# Fitting a nanobody to a type III secretion chaperone

A histidine projects from a helix of the target, a type III secretion system chaperone from a Parachlamydiaceae bacterium. Its ring can both pack and form hydrogen bonds, and around it lie acidic side chains and hydrophobic patches. The binder is a nanobody of 114 residues.

Target sequence: MLDNFMRQLSKDLQMDDPFEAVRPGIYEYWIEEDTVILISTLTPFGFTLSSVLGPYPKDKEDDFFLSMMAGNLFGKETFGATLGLDGNGHKMVLSREIDRRVNYPEFKEILEDFFHIATFWREQAGLIKKEVSSP

Starting nanobody: QVQLQESGGGLVQAGGSLRLSCAASGSKSRFFAMGWYRQAPGKQREFVAISSSISTSEAGSVKGRFTISRDNAKNTVYLQMNSLEPEDTAVYYCNVRVNFKEYWGQGTQVTVSA

Predicted complex (target, then binder):
């Protein structure tokens, strides 16, 4: 049950405002101001994670696509998150299906990995600035 | 609470080698990624190398000279820096990614003299 998992996650993250569904069966986990992980119920298969990461780098297109294909091949250790392009071929989209039989610790681990995978690919595409004063 | 212990910096002559180490502790979750960034005086912090669940990658400027490796049993990442050049002079920062967060070490100075 996604609602129960999101309640447990709110407690684990010690959130002042717990997660609430934005629509029945759909939750949002914001990475940055313009990037969100959509966490959705996918009947009958369990849950889906999806995030539009942003445009891929045009100036290194061939090298970047090779990296995407290599990353997809290694994704089975994280239960198979897939990086692809949107319907227009302009933006990267990360997706993952989660089996309905997972328990909460497994769900949290998958979501943590998905969060870090999304951040990794945004950084590789030059979409995250590392400021001079960070940290 | 994640804690990072960096070591291995120092002064070396051009052509020499150094090995940086960063040991991470304080998380029961698997560390997704461990890597290195560097910042030369007056410049922005730049990527050097990362070892993650997805891949191992090095910046083009250090490819072939620097090798990243990781001991998962010790949660420790290493940066073997060979054929060092004066342009490699910088503060090197350990970076780890775990628990929906990114953590930075305090930095270790690497100085390469001509």

That histidine is the target's His116. Numbering runs sequentially along each chain and follows no antibody scheme. All structures and binding changes here are computed, and none is confirmed by measurement. Each variant carries mutations in the nanobody, whose binding loops are CDR1 to CDR3, and is compared with the template, the best design so far.

## 1. p.Ser53Arg

For p.Ser53Arg, the predicted binding verdict is neutral. In CDR2, serine only grazes the target's Glu77 and Thr78, whereas arginine lies against Glu109 and forms salt bridges with it and Asp113. The cost of stripping water from these charges may cancel the benefit of pairing them. The template stays as it is.

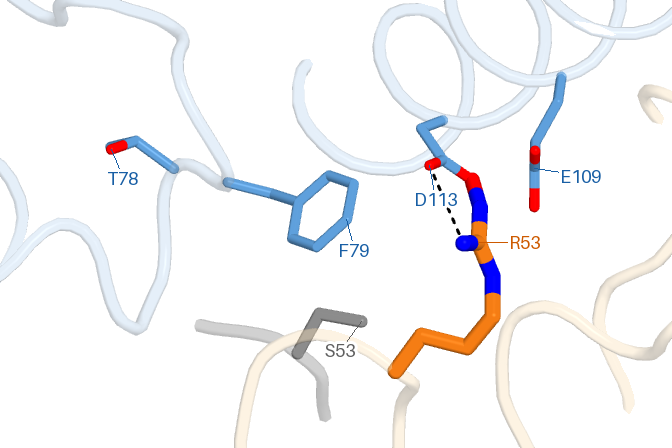
Position 53 in p.Ser53Arg, with the old side chain gray, the new one orange, and target residues Thr78, Phe79, Glu109 and Asp113 blue. Only one of the repeated predictions is pictured each time, with dashes for its possible hydrogen bonds; the discussion ignores those that don't recur across predictions.

## 2. p.Ser29Phe

The mutation p.Ser29Phe seems to diminish predicted affinity sharply. This CDR1 serine lightly touches the target's Glu112. With phenylalanine, the nanobody cannot be placed reliably, so there are no new contacts to read. A bulky hydrophobic ring may be ill suited to this acidic edge, and it is not kept.

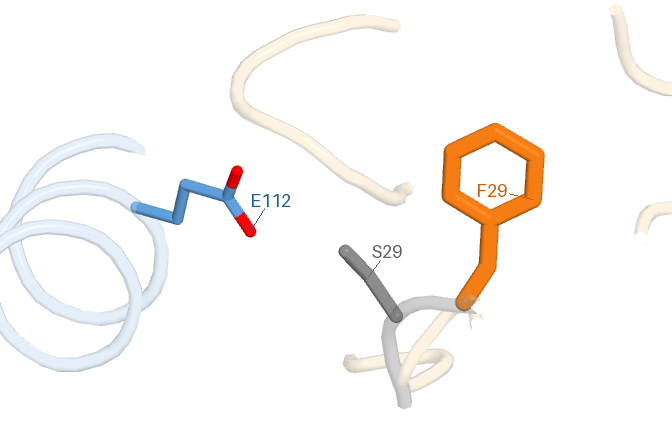
The p.Ser29Phe variant laid onto the earlier design's pose, with target Glu112.

## 3. p.Ser52Thr and p.Arg97Pro

With p.Ser52Thr and p.Arg97Pro, the nanobody is predicted to bind better than the template. In CDR2, Ser52 brushes the target's Phe120, while threonine has no consistent partner. In CDR3, Arg97 rests on the target's His116 and pairs with Glu123, but also brings its positive charge close to Lys130. Proline keeps the histidine contact without the charge.

Elsewhere, the nanobody's Tyr37 and Asn95 gain hydrogen bonds to target Lys130, its Lys28 gains a salt bridge to target Glu112, and its Ile54 leaves target Ile117. Less repulsion and a stiffer loop are plausible reasons for the gain, although neither mutation is tested alone. Both enter the template.

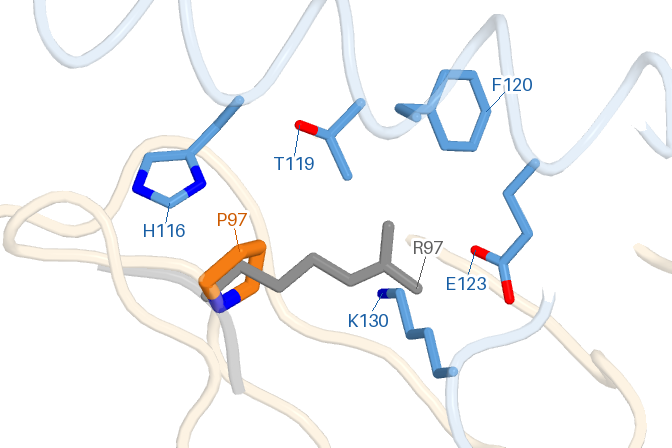
The p.Arg97Pro site with target His116, Thr119, Phe120, Glu123 and Lys130.

## 4. p.Ile54Val and p.Asn99Tyr

In the variant with p.Ile54Val and p.Asn99Tyr, modelled recognition of the target is far poorer. In the template, Ile54 of CDR2 sits against target Gly75 and Phe79, and the backbone of Asn99 in CDR3 hydrogen-bonds to target Glu112. The variant has no dependable pose. Tyrosine might crowd the helix, but its effect cannot be separated from that of valine, and both are dropped.

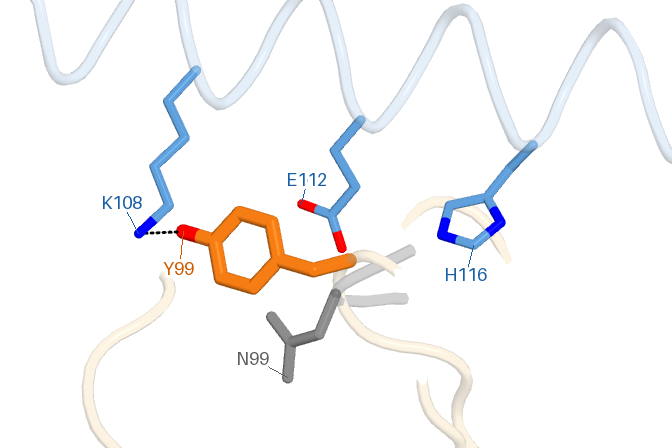
The p.Asn99Tyr site with target Lys108, Glu112 and His116.

## 5. p.Lys28Arg

Looking at p.Lys28Arg, the computed verdict on binding is unfavorable. Lys28 in CDR1 forms a salt bridge with the target's Glu112. Arginine keeps it, leans on Glu109 and adds bridges to Glu109 and Asp113. These richer contacts do not explain the loss, a useful warning against judging a design by its salt bridges. Lysine stays.

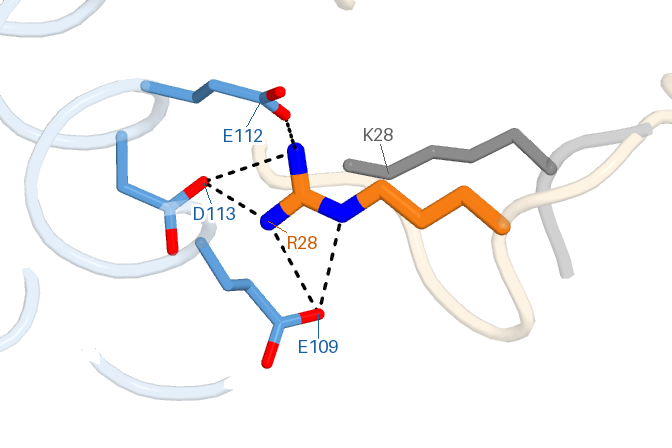
The p.Lys28Arg site with target Glu109, Glu112 and Asp113.

## 6. p.Ile54Gly

The mutation p.Ile54Gly appears to enhance predicted affinity. Isoleucine lies against the target's Gly75 and Phe79, while glycine makes no lasting contact, so the gain is not one of direct packing. Glycine allows backbone angles that a branched residue resists, and may let CDR2 settle more comfortably beside this target loop. It joins the template.

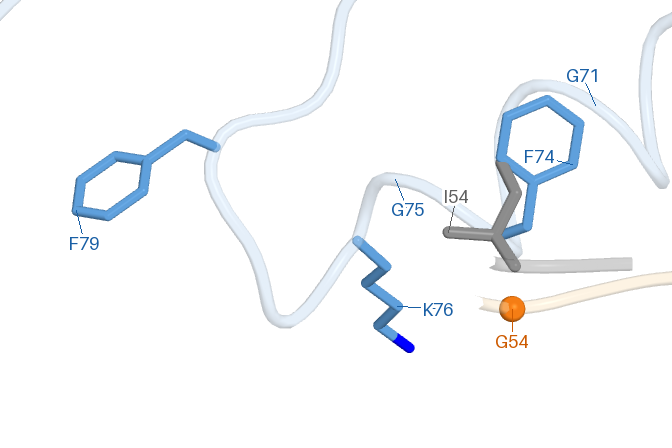
The p.Ile54Gly site with target Gly71, Phe74, Gly75, Lys76 and Phe79.

## 7. p.Phe100Met

With p.Phe100Met, the nanobody is expected to be a far poorer binder than the template. Phe100 in CDR3 nestles among the target's Leu13, Tyr29, Leu111, Glu112 and Phe115, and its backbone hydrogen-bonds to His116. Methionine retains all of this except the contact with Leu13. A flexible chain probably fills this largely hydrophobic pocket less well than a broad, rigid ring. Phenylalanine is retained.

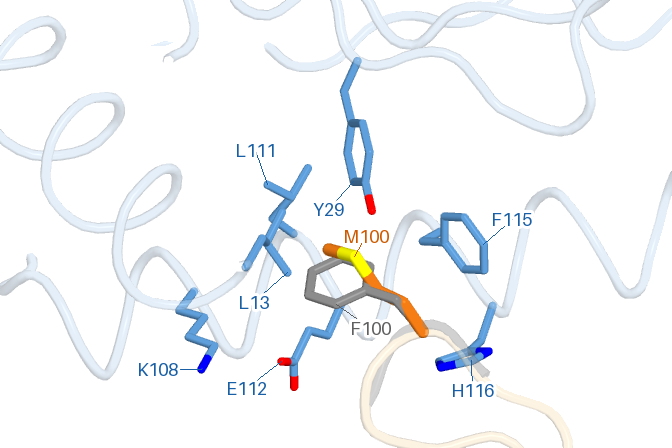
The p.Phe100Met site with target Leu13, Tyr29, Lys108, Leu111, Glu112, Phe115 and His116.

## 8. p.Arg30Lys and p.Val98Ser

In the variant carrying p.Arg30Lys and p.Val98Ser, predicted recognition is much poorer. Arg30 in CDR1 lies along target Glu109 and pairs with both it and Asp113, while the backbone of Val98 in CDR3 bonds to target His116. No trustworthy pose emerges after the change. Lysine may span the acids less well, or serine may loosen the loop, and the pair leaves this unresolved. Neither is kept.

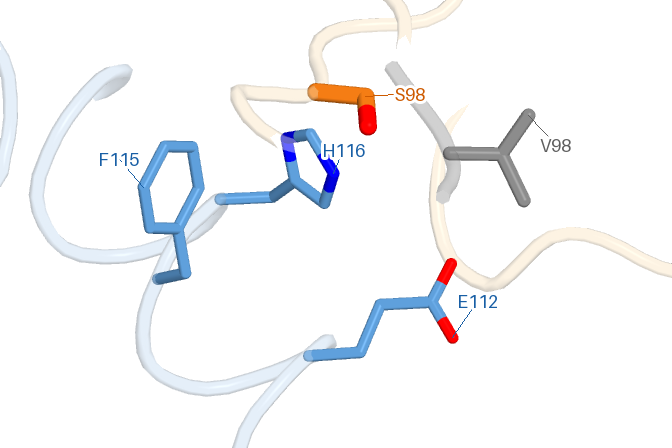
The p.Val98Ser site, with the variant laid onto the earlier design's pose, beside target Glu112, Phe115 and His116.

## 9. p.Asn99Gly

For p.Asn99Gly, the predicted binding verdict is strongly unfavorable. In this template, Asn99 only skims the target's Glu112 and His116. Glycine makes its own backbone hydrogen bond to His116, but the pose shifts and its CDR3 neighbors Val98 and Phe100 lose theirs. The nanobody's Phe32 gains contact with that histidine, while its Phe47 leaves target Gln124. Added flexibility probably disturbs the alignment of CDR3 along the helix, so a residue can matter while touching little. Asparagine stays.

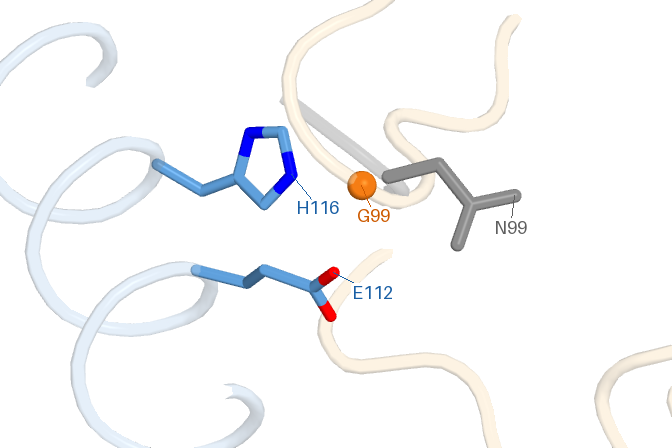
The p.Asn99Gly site with target Glu112 and His116.

## 10. p.Ser53Arg

On the current template, p.Ser53Arg seems to leave predicted affinity intact. Serine now has no stable partner, and arginine merely brushes the target's Glu77, without the salt bridges of variant 1. Neither side chain appears to contribute much here, and the template is unchanged.

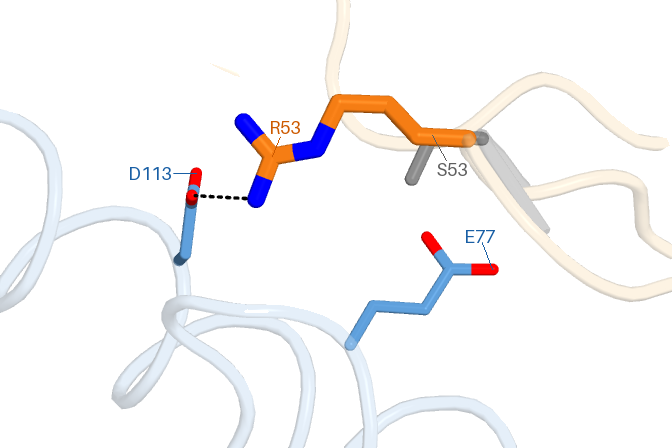
The p.Ser53Arg site with target Glu77 and Asp113.

## 11. p.Thr52Ser and p.Gly54Ala

Together, p.Thr52Ser and p.Gly54Ala are predicted to give a poorer binder than the template. Neither threonine nor serine at 52 holds a steady contact. Alanine at 54 just reaches target Gly75, where glycine has no regular partner, and the nanobody's Phe32 gains packing against target His116. The contacts do not account for the decline, which may reflect the shape CDR2 prefers. Both mutations are discarded.

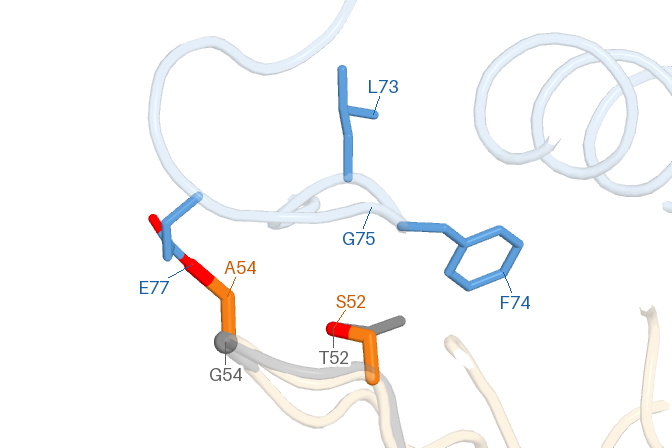
The p.Gly54Ala and p.Thr52Ser sites, with the old binder laid onto the new pose, beside target Leu73, Phe74, Gly75 and Glu77.

## 12. p.Ser55Gly

In the p.Ser55Gly variant, modelled recognition of the target is better. This CDR2 serine has no persistent contact, and glycine only grazes target Leu73. More happens nearby: the nanobody's Phe32 and Thr52 both come to rest on target Phe74, and Phe32 also meets target His116. A more pliable CDR2 may let these other residues seat themselves. The mutation is carried forward.

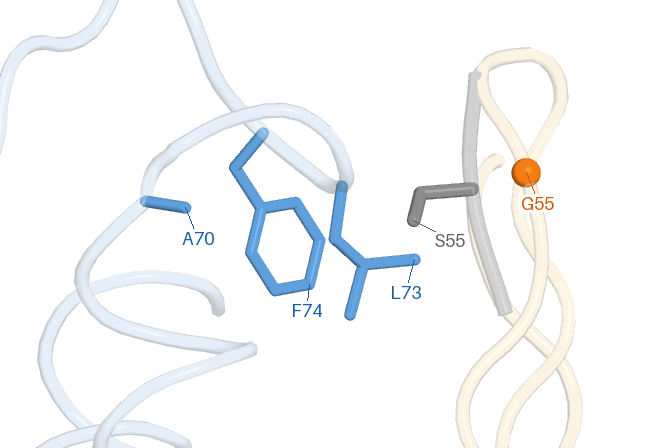
The p.Ser55Gly site with target Ala70, Leu73 and Phe74.

## 13. p.Phe32Asn

Looking at p.Phe32Asn, the computed binding verdict is heavily unfavorable. Phe32 in CDR1 spans the target's loop residues Phe74 and Phe79 and its helix residues Asp113, His116 and Ile117. Asparagine offers only a hydrogen bond to Asp113. The pose moves, breaking the links from the nanobody's Lys28 to target Glu112 and from its Tyr37 to target Lys130. A small polar group apparently cannot replace such broad packing, and the template keeps its ring.

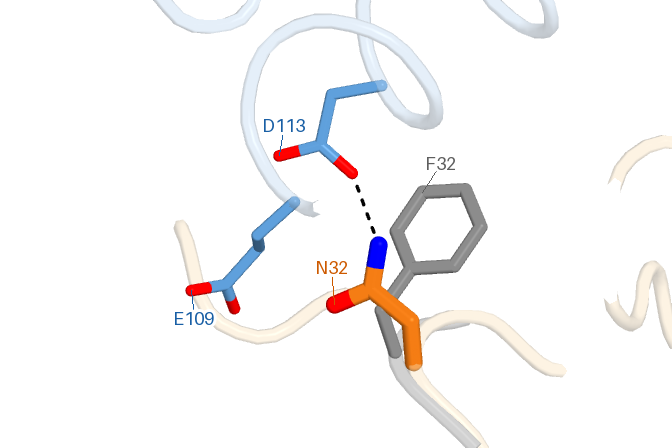
The p.Phe32Asn site, with the old binder laid onto the new pose, beside target Glu109 and Asp113.

## 14. p.Val98Gln

The mutation p.Val98Gln appears to leave computed affinity about the same. Glutamine preserves valine's backbone hydrogen bond to target His116, although the nanobody's Lys28 loses its salt bridge to target Glu112. A contact made through the main chain plausibly allows some freedom in the side chain. Valine remains in the template.

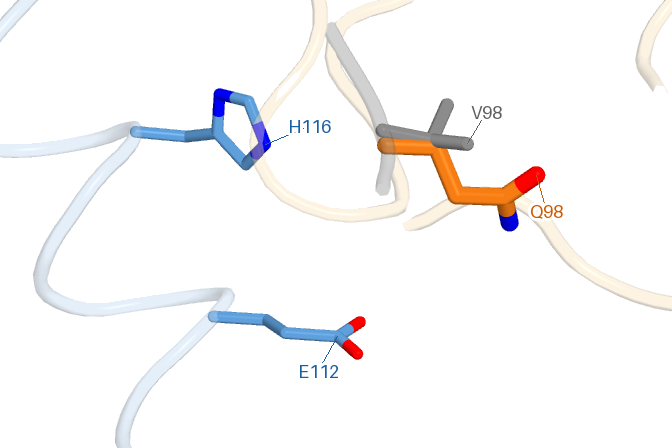
The p.Val98Gln site with target Glu112 and His116.

## 15. p.Ser53Arg and p.Asn99Gly

With p.Ser53Arg and p.Asn99Gly, the nanobody is expected to bind far more weakly than the template. Position 53 trades a light touch on target Phe79 for salt bridges to Glu109 and Asp113. Position 99 switches its backbone hydrogen bond from target Glu112 to His116, and the nanobody's Val98 and Phe100 again lose their bonds to that histidine. Glycine is the likelier cause, since it does similar damage alone in variant 9. Neither mutation is adopted.

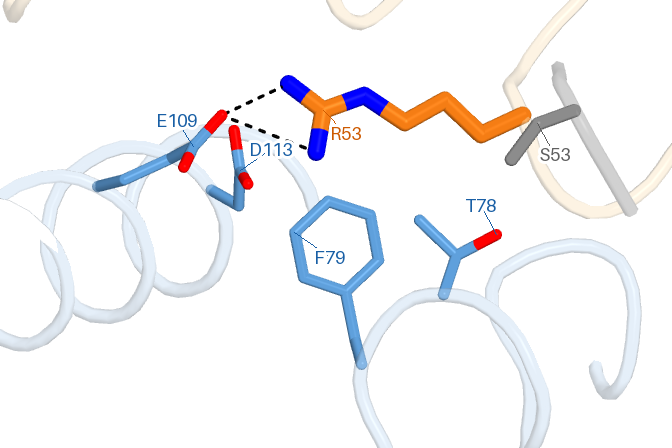
The p.Ser53Arg site with target Thr78, Phe79, Glu109 and Asp113.

## 16. p.Gly54Ala and p.Val98Thr

In the variant combining p.Gly54Ala and p.Val98Thr, predicted recognition falls steeply. The template's Gly54 lightly touches target Asn72, Leu73 and Thr78, and its Val98 backbone bonds to target His116. The variant cannot be positioned with confidence. An added methyl might crowd the target loop, or the polar threonine might unsettle CDR3, but neither effect is isolated. The template stands.

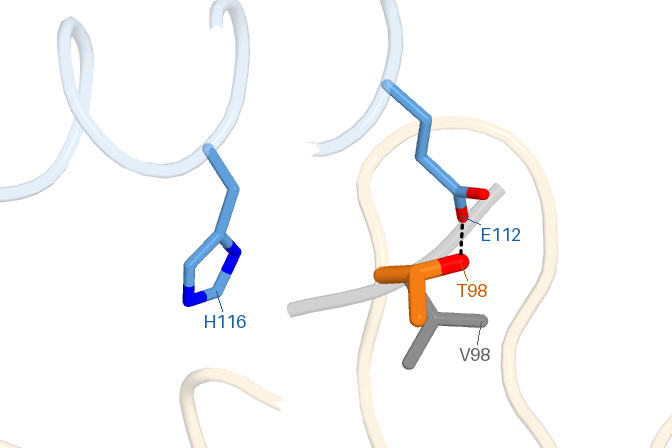
The p.Val98Thr site with target Glu112 and His116.

## 17. p.Glu58Tyr and p.Asn99Gly

For p.Glu58Tyr with p.Asn99Gly, the predicted binding verdict is strongly unfavorable. Glu58 in CDR2 skims target Phe64, whereas tyrosine finds no steady partner. Gly99 again bonds to target His116 in place of Glu112, and the nanobody's Val98 and Phe100 lose their backbone bonds to the histidine. Its Tyr93 gains contact with target Val132, while its Phe32 leaves target Phe74. The recurring pattern points to glycine, though tyrosine may contribute. Both are set aside.

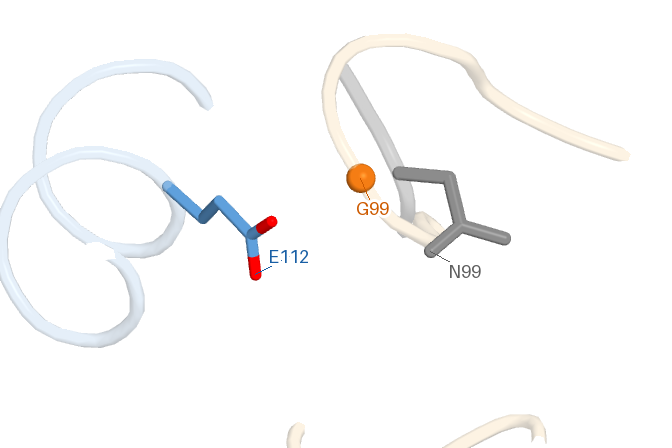
The p.Asn99Gly site with target Glu112.

## The resulting design

The best design is variant 12, which carries p.Ser52Thr, p.Ile54Gly, p.Ser55Gly and p.Arg97Pro. It is predicted to bind far better than the starting nanobody, with moderate confidence in its modelled interface.

Final nanobody: QVQLQESGGGLVQAGGSLRLSCAASGSKSRFFAMGWYRQAPGKQREFVAISTSGGTSEAGSVKGRFTISRDNAKNTVYLQMNSLEPEDTAVYYCNVPVNFKEYWGQGTQVTVSA

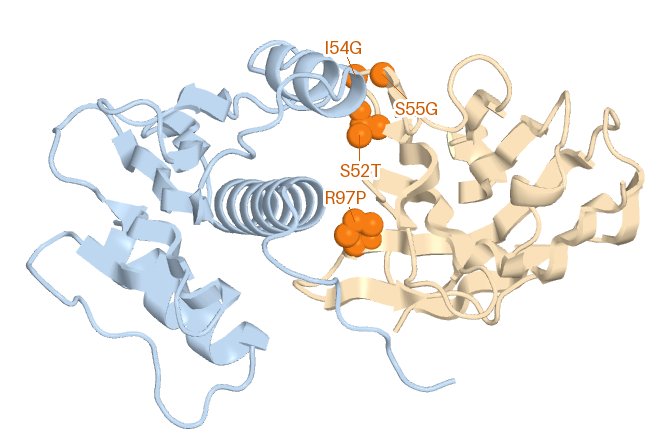
The whole final complex, with the target pale blue, the binder pale orange, and side chains that differ from the start as orange spheres.

## What this target wants from a binder

The predictions favor aromatic rings at nanobody positions 32 and 100. Phe32 bridges the target's Phe74 loop and its His116 helix, while Phe100 fills the pocket lined by target Leu13, Tyr29, Leu111 and Phe115. They also favor a CDR3 whose backbone bonds to His116 from positions 98 and 100, with asparagine at 99 and valine or glutamine at 98.

In CDR2, the predictions prefer glycine at 54 and 55. Thr52 and the CDR3 residue Pro97 are supported as a pair. Around this core, the best model matches charges: the nanobody's Lys28 and Arg30 face the target's acidic Glu109, Glu112 and Asp113, while its Glu102, Tyr37, Asn95 and Trp104 surround target Lys130. Its Phe47 and Ile50 cover target Phe120, though neither is varied here.

The predictions argue against replacing either anchoring ring, and against phenylalanine at nanobody position 29 or glycine at 99. Extra salt bridges bring no predicted reward, since arginine is neutral at 53 and unfavorable at 28. On this surface, they appear to favor well-seated rings and suitable loop shapes over additional charge pairs.